The surface that the nanobody covered on its target, an archaeal Roadblock/LAMTOR2 domain-containing protein, ran from a helix across neighboring β-strands and out to the loops beside them. Aliphatic side chains and glycines made up much of it, with polar and charged groups scattered among them.

The target sequence was MEQRVLDGLLATEGVLQVALLDRDGLVTCTAPRHDDTVERLGQAVGPLDASKQSRITLHGEHGCVMAQSLKGGRVLILKCETGVNLGRIRGDFDQAIAAFDAAVL

The starting nanobody sequence was QVQLAESGGGLVQPGGSLRLSCSASGGISGFGLVGWYRQAPGKQRELVASILLVEGDFTNYADSVKGRFTISRDNVEKRVYLEMNNLKPEDTAVYYCNAGRGGGSYWGQGTQVTVSS

Predicted complex (target, then binder):
């Protein structure tokens, strides 16, 4: 289930990498699969302050990184290209967050 | 044990500039997400700027400082900087460096910035 959600998010135009972290900040799932660069991205972001419902969007010369804390303390991370439709990417990011949060009972 | 150290604070006139520096024992390169926070008397600590230390460096700024502050890193000296320009009295606060990696985050002791005529 997690891999399918990440693969769907990766399919959004302009999305380059997606990672899911557990509540201890360890990378548990990536899209593309078995990608060391995606794992390093997730490790660099690490755990967010889950008590504050954190979303952070960071901008770089060649793209953007979004990270959001999920229910249960997991973190969803997305890296995308520059010059993309951030509104569409944010919308798809929000849908993925909702899918993960709906699975927490 | 990781120890963060801030430097570069001081007293400056409105419109002036300061450059804060954050360093870590063992180097900042082992951290991914580094942020500058500030706390004014009687207020809560707030995020000022953050940098994600990956290829291409990614940054984020509070709206109140956009265009005036720049966060950056120096790979050789293994430091993260906050360059503050066009300082205003409302920027007066203790500034803290925060750095995180693998399950932990660390704070410095803080450096005072005072903007007063």

Residues were numbered sequentially along each chain, with no antibody numbering scheme. Nothing was measured at the bench: the structures were computed, and every effect was judged from a predicted interface.

At the outset, binder L33 in CDR1 shared a backbone hydrogen bond with target A44 in the helix. In CDR2, binder L52 lay against target A44, V45 and V65, while binder F58 covered target L58, H59, G60, G63, C64, V65 and K79 on the strands. Binder T59 hydrogen-bonded to target H59, and the binder's framework residue N60 rested against target L58. Each mutant was compared with the template, meaning the best design up to that point.

With the CDR2 swaps D57S and F58Y, predicted affinity fell. Binder S57 brushed target H59 and G60, as the aspartate had, and also reached E61. Binder Y58 kept most of the phenylalanine's contacts but lost target K79, and the nanobody shifted. The added hydroxyl may have suited this largely nonpolar patch poorly, though the two swaps could not be judged separately.

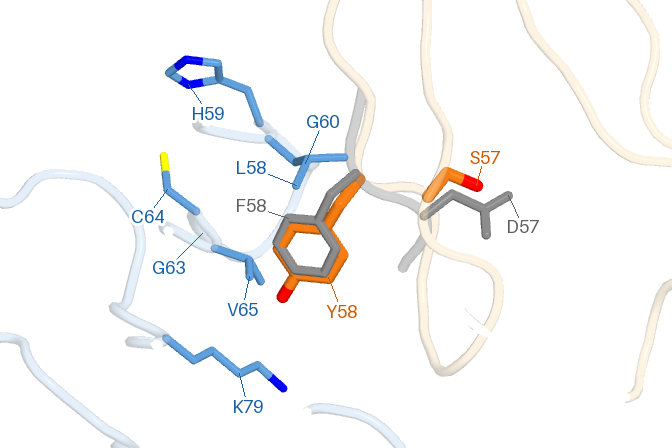
Binder F58Y and D57S are shown with target L58, H59, G60, G63, C64, V65 and K79, with old side chains gray, new ones orange and target residues blue. In every panel, a dashed line is a polar contact in that particular model; the text counts only contacts that most of the models share.

T59S, also in CDR2, was predicted to be tolerated, with little change either way. Binder S59 retained the main-chain hydrogen bond with target H59, although the threonine's additional bond to that residue's backbone disappeared. The main-chain pairing, which needs no particular side chain, was probably what mattered here. The template kept its threonine.

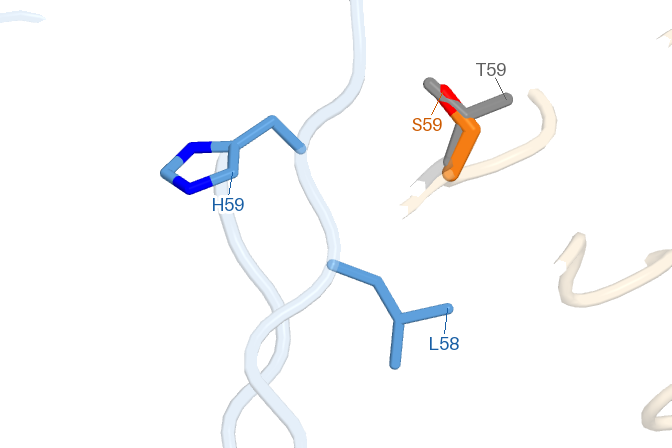
Binder T59S is shown beside target L58 and H59.

Computed binding went down sharply when G100L and R101G were combined in CDR3. Neither original residue had held a steady contact with the target, and the mutant could not be placed with confidence. Adding a greasy side chain while removing a charged one may have reshaped the loop, but the contacts offered no explanation.

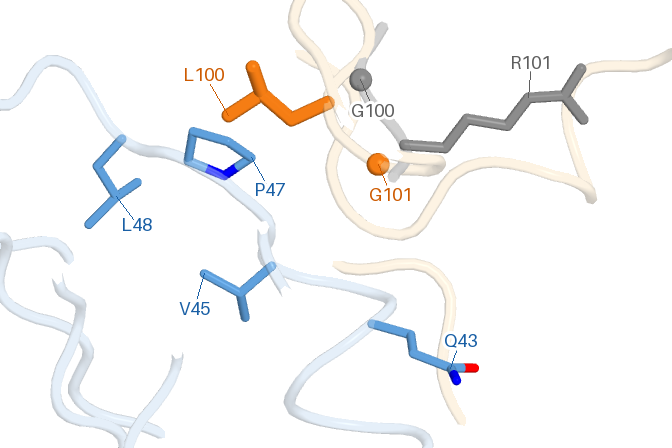
Binder G100L and R101G are shown with target Q43, V45, P47 and L48.

The CDR2 pair I51L and F58W underperformed badly in silico. Binder I51 had only grazed target L58, whereas binder F58 had spread across the strands, and no reliable arrangement of the complex remained. The larger indole ring was a plausible cause, although this mutant alone could not clear the leucine.

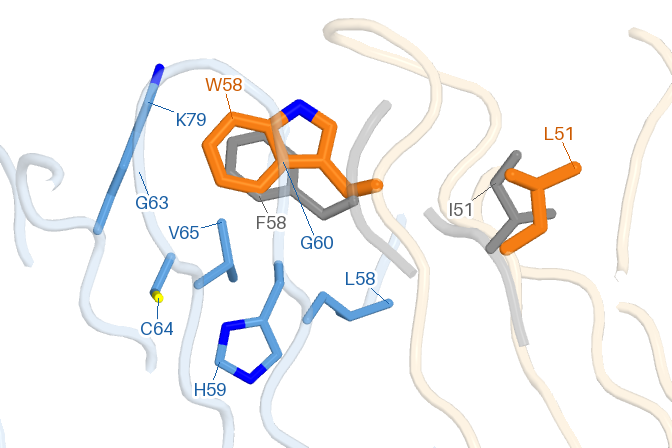
Binder F58W and I51L are shown with target L58, H59, G60, G63, C64, V65 and K79.

D57G was predicted to be damaging. The binder's aspartate had lightly touched target H59 and G60, and the glycine retained only H59. A new backbone hydrogen bond between binder G103 and target D24 did not compensate. So small a loss of contact hardly explained the result; glycine may instead have loosened CDR2 just before binder F58.

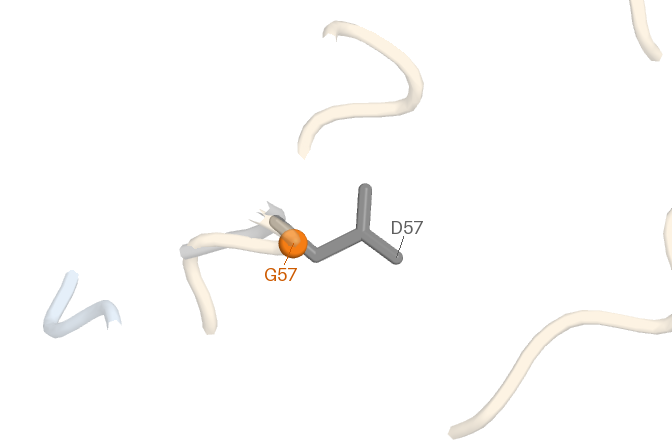
Binder D57G is shown alone, with no target residue close enough to be drawn.

Predicted affinity fell steeply with F58L. The broad contact of the binder's ring, from target L58 through V65 and K79, gave way to an uncertain placement of the whole nanobody. Hydrophobicity alone was evidently insufficient. Glycines such as target G60 and G63 leave backbone exposed, and a flat ring can probably cover that better than a branched leucine.

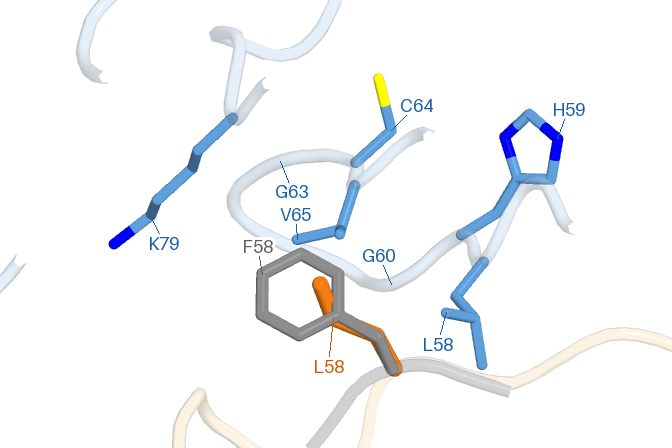
Binder F58L is shown with target L58, H59, G60, G63, C64, V65 and K79.

Together, G32A in CDR1 and G100H in CDR3 drove computed binding far down. Binder G32 had skimmed target A44, while binder G100 had lacked a steady partner, and the mutant yielded no dependable complex. Each swap put a side chain where there had been none, so either might have crowded the interface or bent its loop.

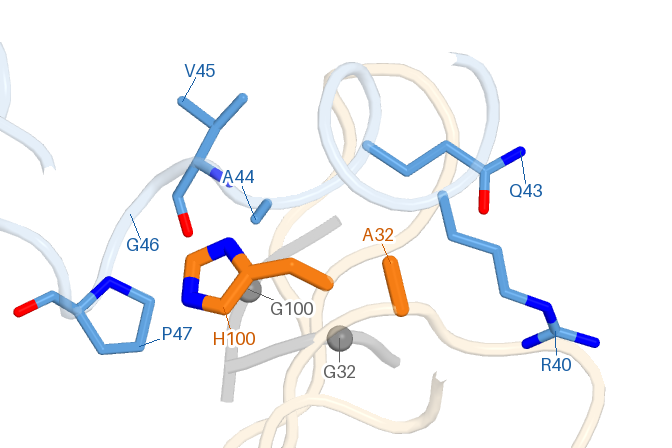
Binder G100H and G32A are shown with target R40, Q43, A44, V45, G46 and P47.

The CDR2 swap L52E was predicted to be severely damaging. The binder's leucine had bridged target A44 and V45 in the helix and V65 on a strand, and with glutamate the docking became unreliable. Burying a carboxylate among these hydrocarbons would strip it of water without providing a partner for its charge, a likely reason for the loss.

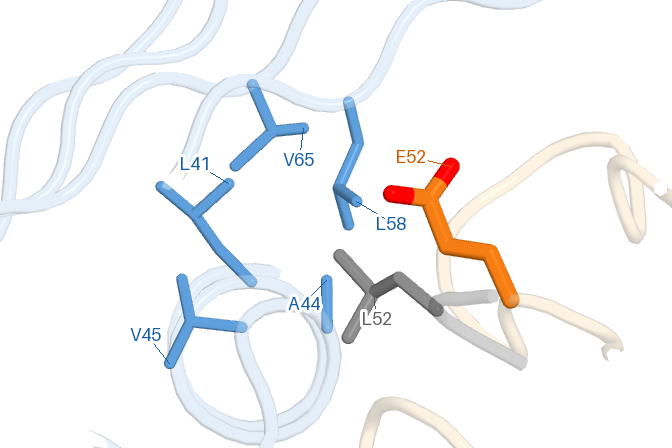
Binder L52E is shown with target L41, A44, V45, L58 and V65.

The mutant carrying L33H in CDR1 and F58M in CDR2 underperformed in silico. Binder H33 hydrogen-bonded to the backbone of target A44, replacing the leucine's main-chain pairing, and leaned against target P47 and L48. Binder M58 covered much of the phenylalanine's patch but missed target K79. Elsewhere, binder L52 traded target A44 for L58, binder Y37 met target D49, and binder N60 bonded to the backbone of target T57. The new contacts thus brought no net gain, and neither swap could be singled out as the cause.

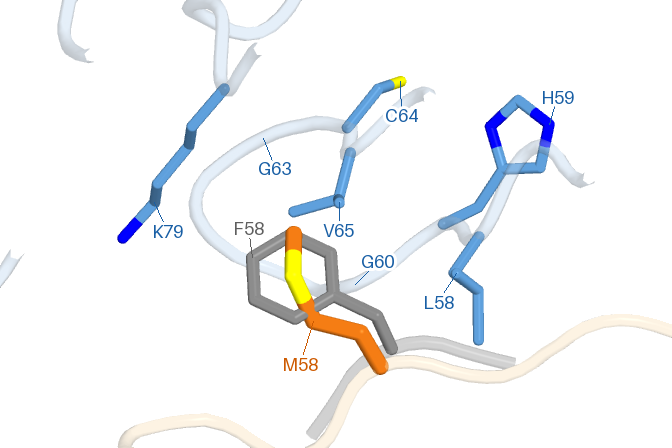
Binder F58M is shown with target L58, H59, G60, G63, C64, V65 and K79.

G32R brought a large fall in predicted affinity. The light touch between the binder's glycine and target A44 was replaced by no trustworthy binding arrangement. A long, charged side chain may have found no room so near the helix, right beside the backbone bond made by binder L33.

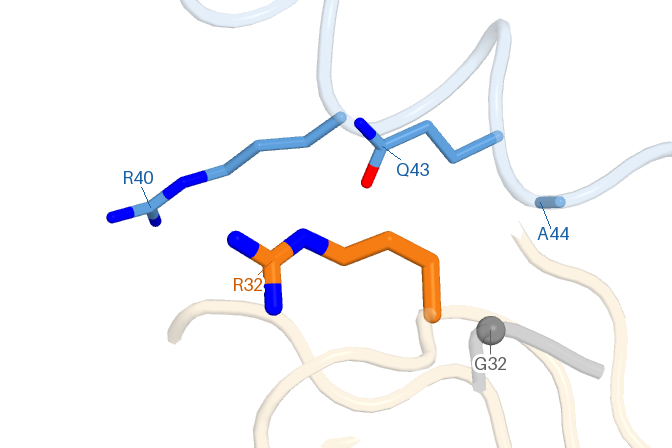
Binder G32R is shown with target R40, Q43 and A44.

With G32W, computed binding also went down heavily. Tryptophan offered a broad, uncharged surface where the binder's glycine had just reached target A44, yet the nanobody's position was again unresolved. The arginine's charge was therefore unlikely to be the whole problem.

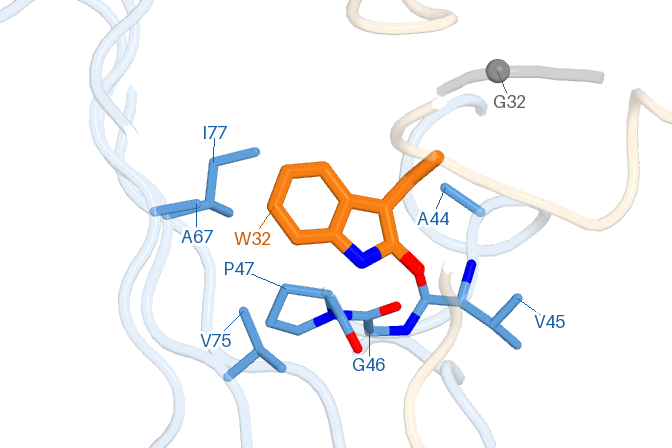
Binder G32W is shown with target A44, V45, G46, P47, A67, V75 and I77.

G32A on its own was predicted to be highly damaging. A single methyl group on the binder residue next to target A44 was enough to leave the complex ill-defined. This suggested either a very close approach to the helix or a CDR1 backbone shape that only glycine adopts easily. It also meant that the earlier pairing with G100H said little about histidine.

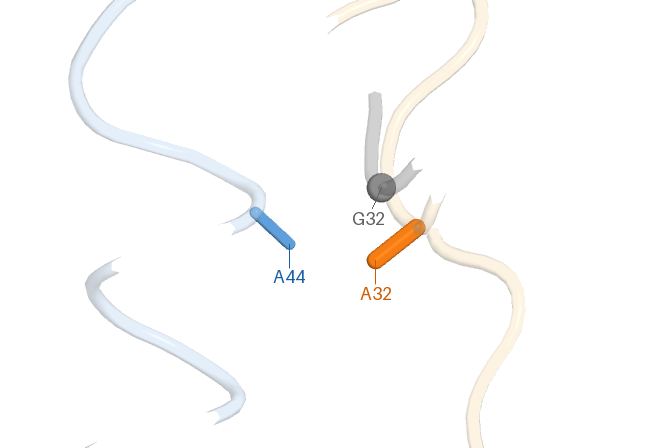
Binder G32A is shown beside target A44.

L52Y underperformed by a wide margin in silico. Where the binder's leucine had nestled among target A44, V45 and V65, tyrosine gave no credible fit. Its rigid ring may have been too large for the space between helix and strand, and its hydroxyl could have added a cost of burial.

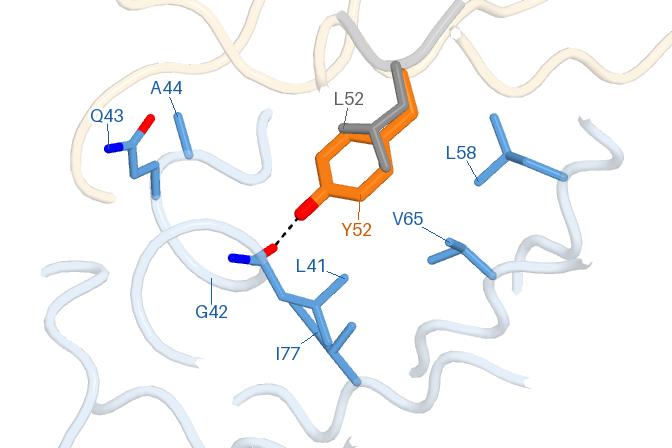
Binder L52Y is shown with target L41, G42, Q43, A44, L58, V65 and I77.

Predicted affinity fell just as decisively with L52F. Even without a hydroxyl, a ring could not convincingly replace the leucine's contacts with target A44, V45 and V65. Taken with the glutamate and tyrosine mutants, this implied that binder position 52 needed both nonpolar character and a compact aliphatic shape.

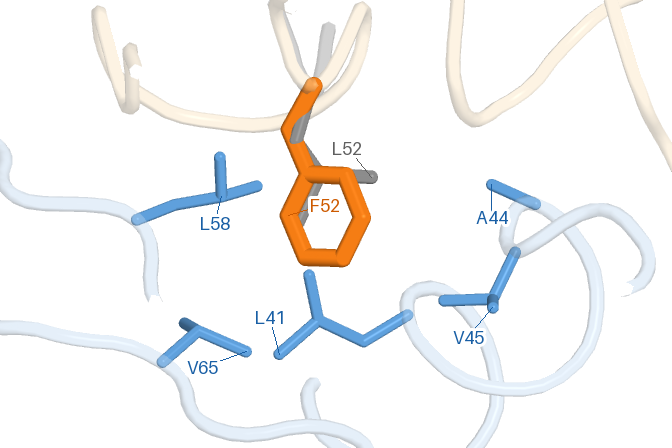
Binder L52F is shown with target L41, A44, V45, L58 and V65.

Combining V54I in CDR2 with G103V in CDR3 made computed binding go up. Binder I54 kept the valine's glancing contact with target A44 and extended to L41, while binder V103 stayed lightly against target D24 and P47, as the glycine had. Extra nonpolar surface at the rim, or a stiffer CDR3, may have helped, but such faint contact changes could not assign the credit. Both swaps were carried forward into a new template.

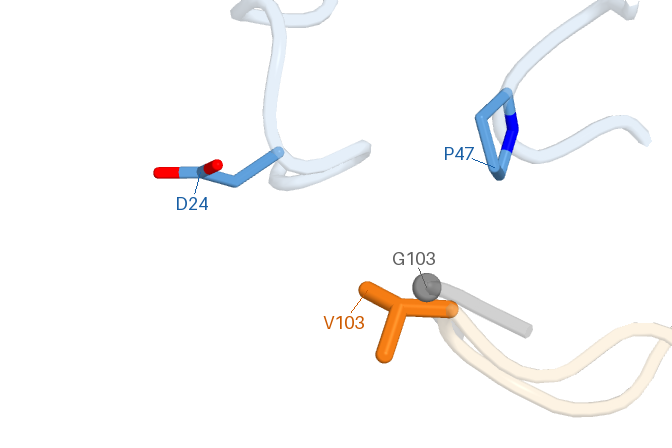
Binder G103V is shown with target D24 and P47.

On that template, F58W alone was predicted to be strongly damaging. The phenylalanine's extensive contact with the target strands was not replaced by any well-defined complex. Tryptophan could therefore have accounted for the earlier loss without help from I51L. Since leucine had fared equally poorly, the patch appeared to select for size and shape together.

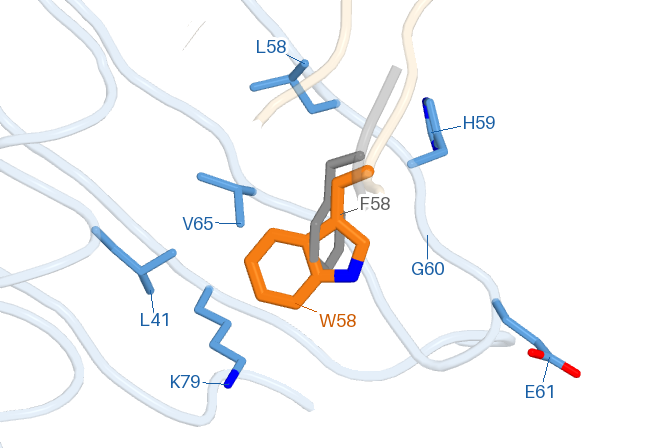
Binder F58W is shown with target L41, L58, H59, G60, E61, V65 and K79.

With G100N in CDR3, predicted affinity rose substantially. The glycine had made no steady contact, but binder N100 hydrogen-bonded to the backbone of target V45 and P47 and lay against the proline. Binder L33 also gained contact with target V45, and binder L47, in the framework, with target Q53 and I56. A short amide is well suited to exposed backbone where a helix ends, and these bonds may have seated the whole nanobody more closely. Leucine, tried here only alongside R101G, had no such polar group to offer. The swap was kept.

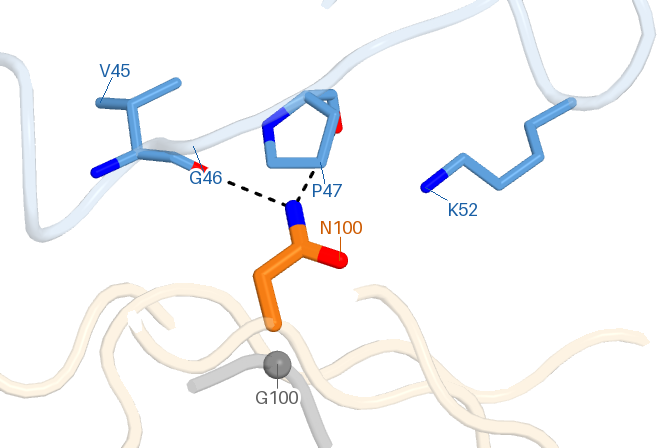
Binder G100N is shown with target V45, G46, P47 and K52.

The best design overall carried V54I, G100N and G103V, and it far outperformed the starting nanobody in silico. Its sequence was QVQLAESGGGLVQPGGSLRLSCSASGGISGFGLVGWYRQAPGKQRELVASILLIEGDFTNYADSVKGRFTISRDNVEKRVYLEMNNLKPEDTAVYYCNANRGVGSYWGQGTQVTVSS

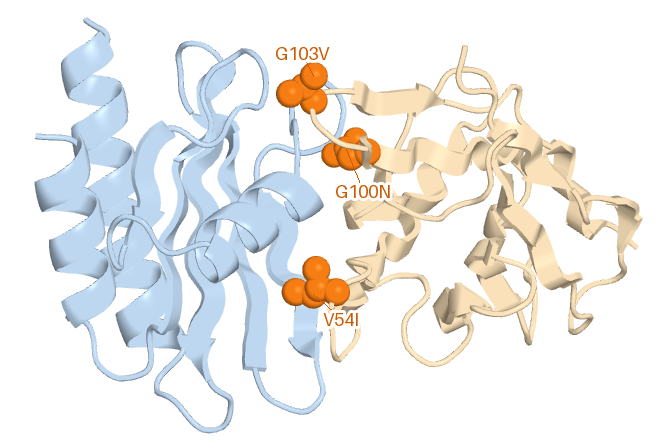
The whole final complex is shown with the target pale blue, the binder pale orange and the side chains that differ from the start as orange spheres.

In this confidently modelled interface, the original CDR1 and CDR2 anchors remained. Binder V103 now rested against target D24, G25 and L26, and binder N60 against target I56, T57 and L58. Target K52 formed hydrogen bonds with binder N98 and S105 and was flanked by binder Y37 and W107, although none of these binder residues had been varied.

For this target, the predictions favored phenylalanine at binder position 58 over the strands, leucine at 52 between helix and strand, and asparagine at 100 to engage the backbone of target V45 and P47. They favored keeping glycine at binder position 32 and aspartate over glycine at 57, with the main-chain bonds from 33 and 59 intact; threonine or serine served at 59. Isoleucine at 54 and valine at 103 were supported only as a pair. The binder changes they argued against most strongly were added bulk at 32, a negative charge or aromatic ring at 52, and leucine or tryptophan at 58.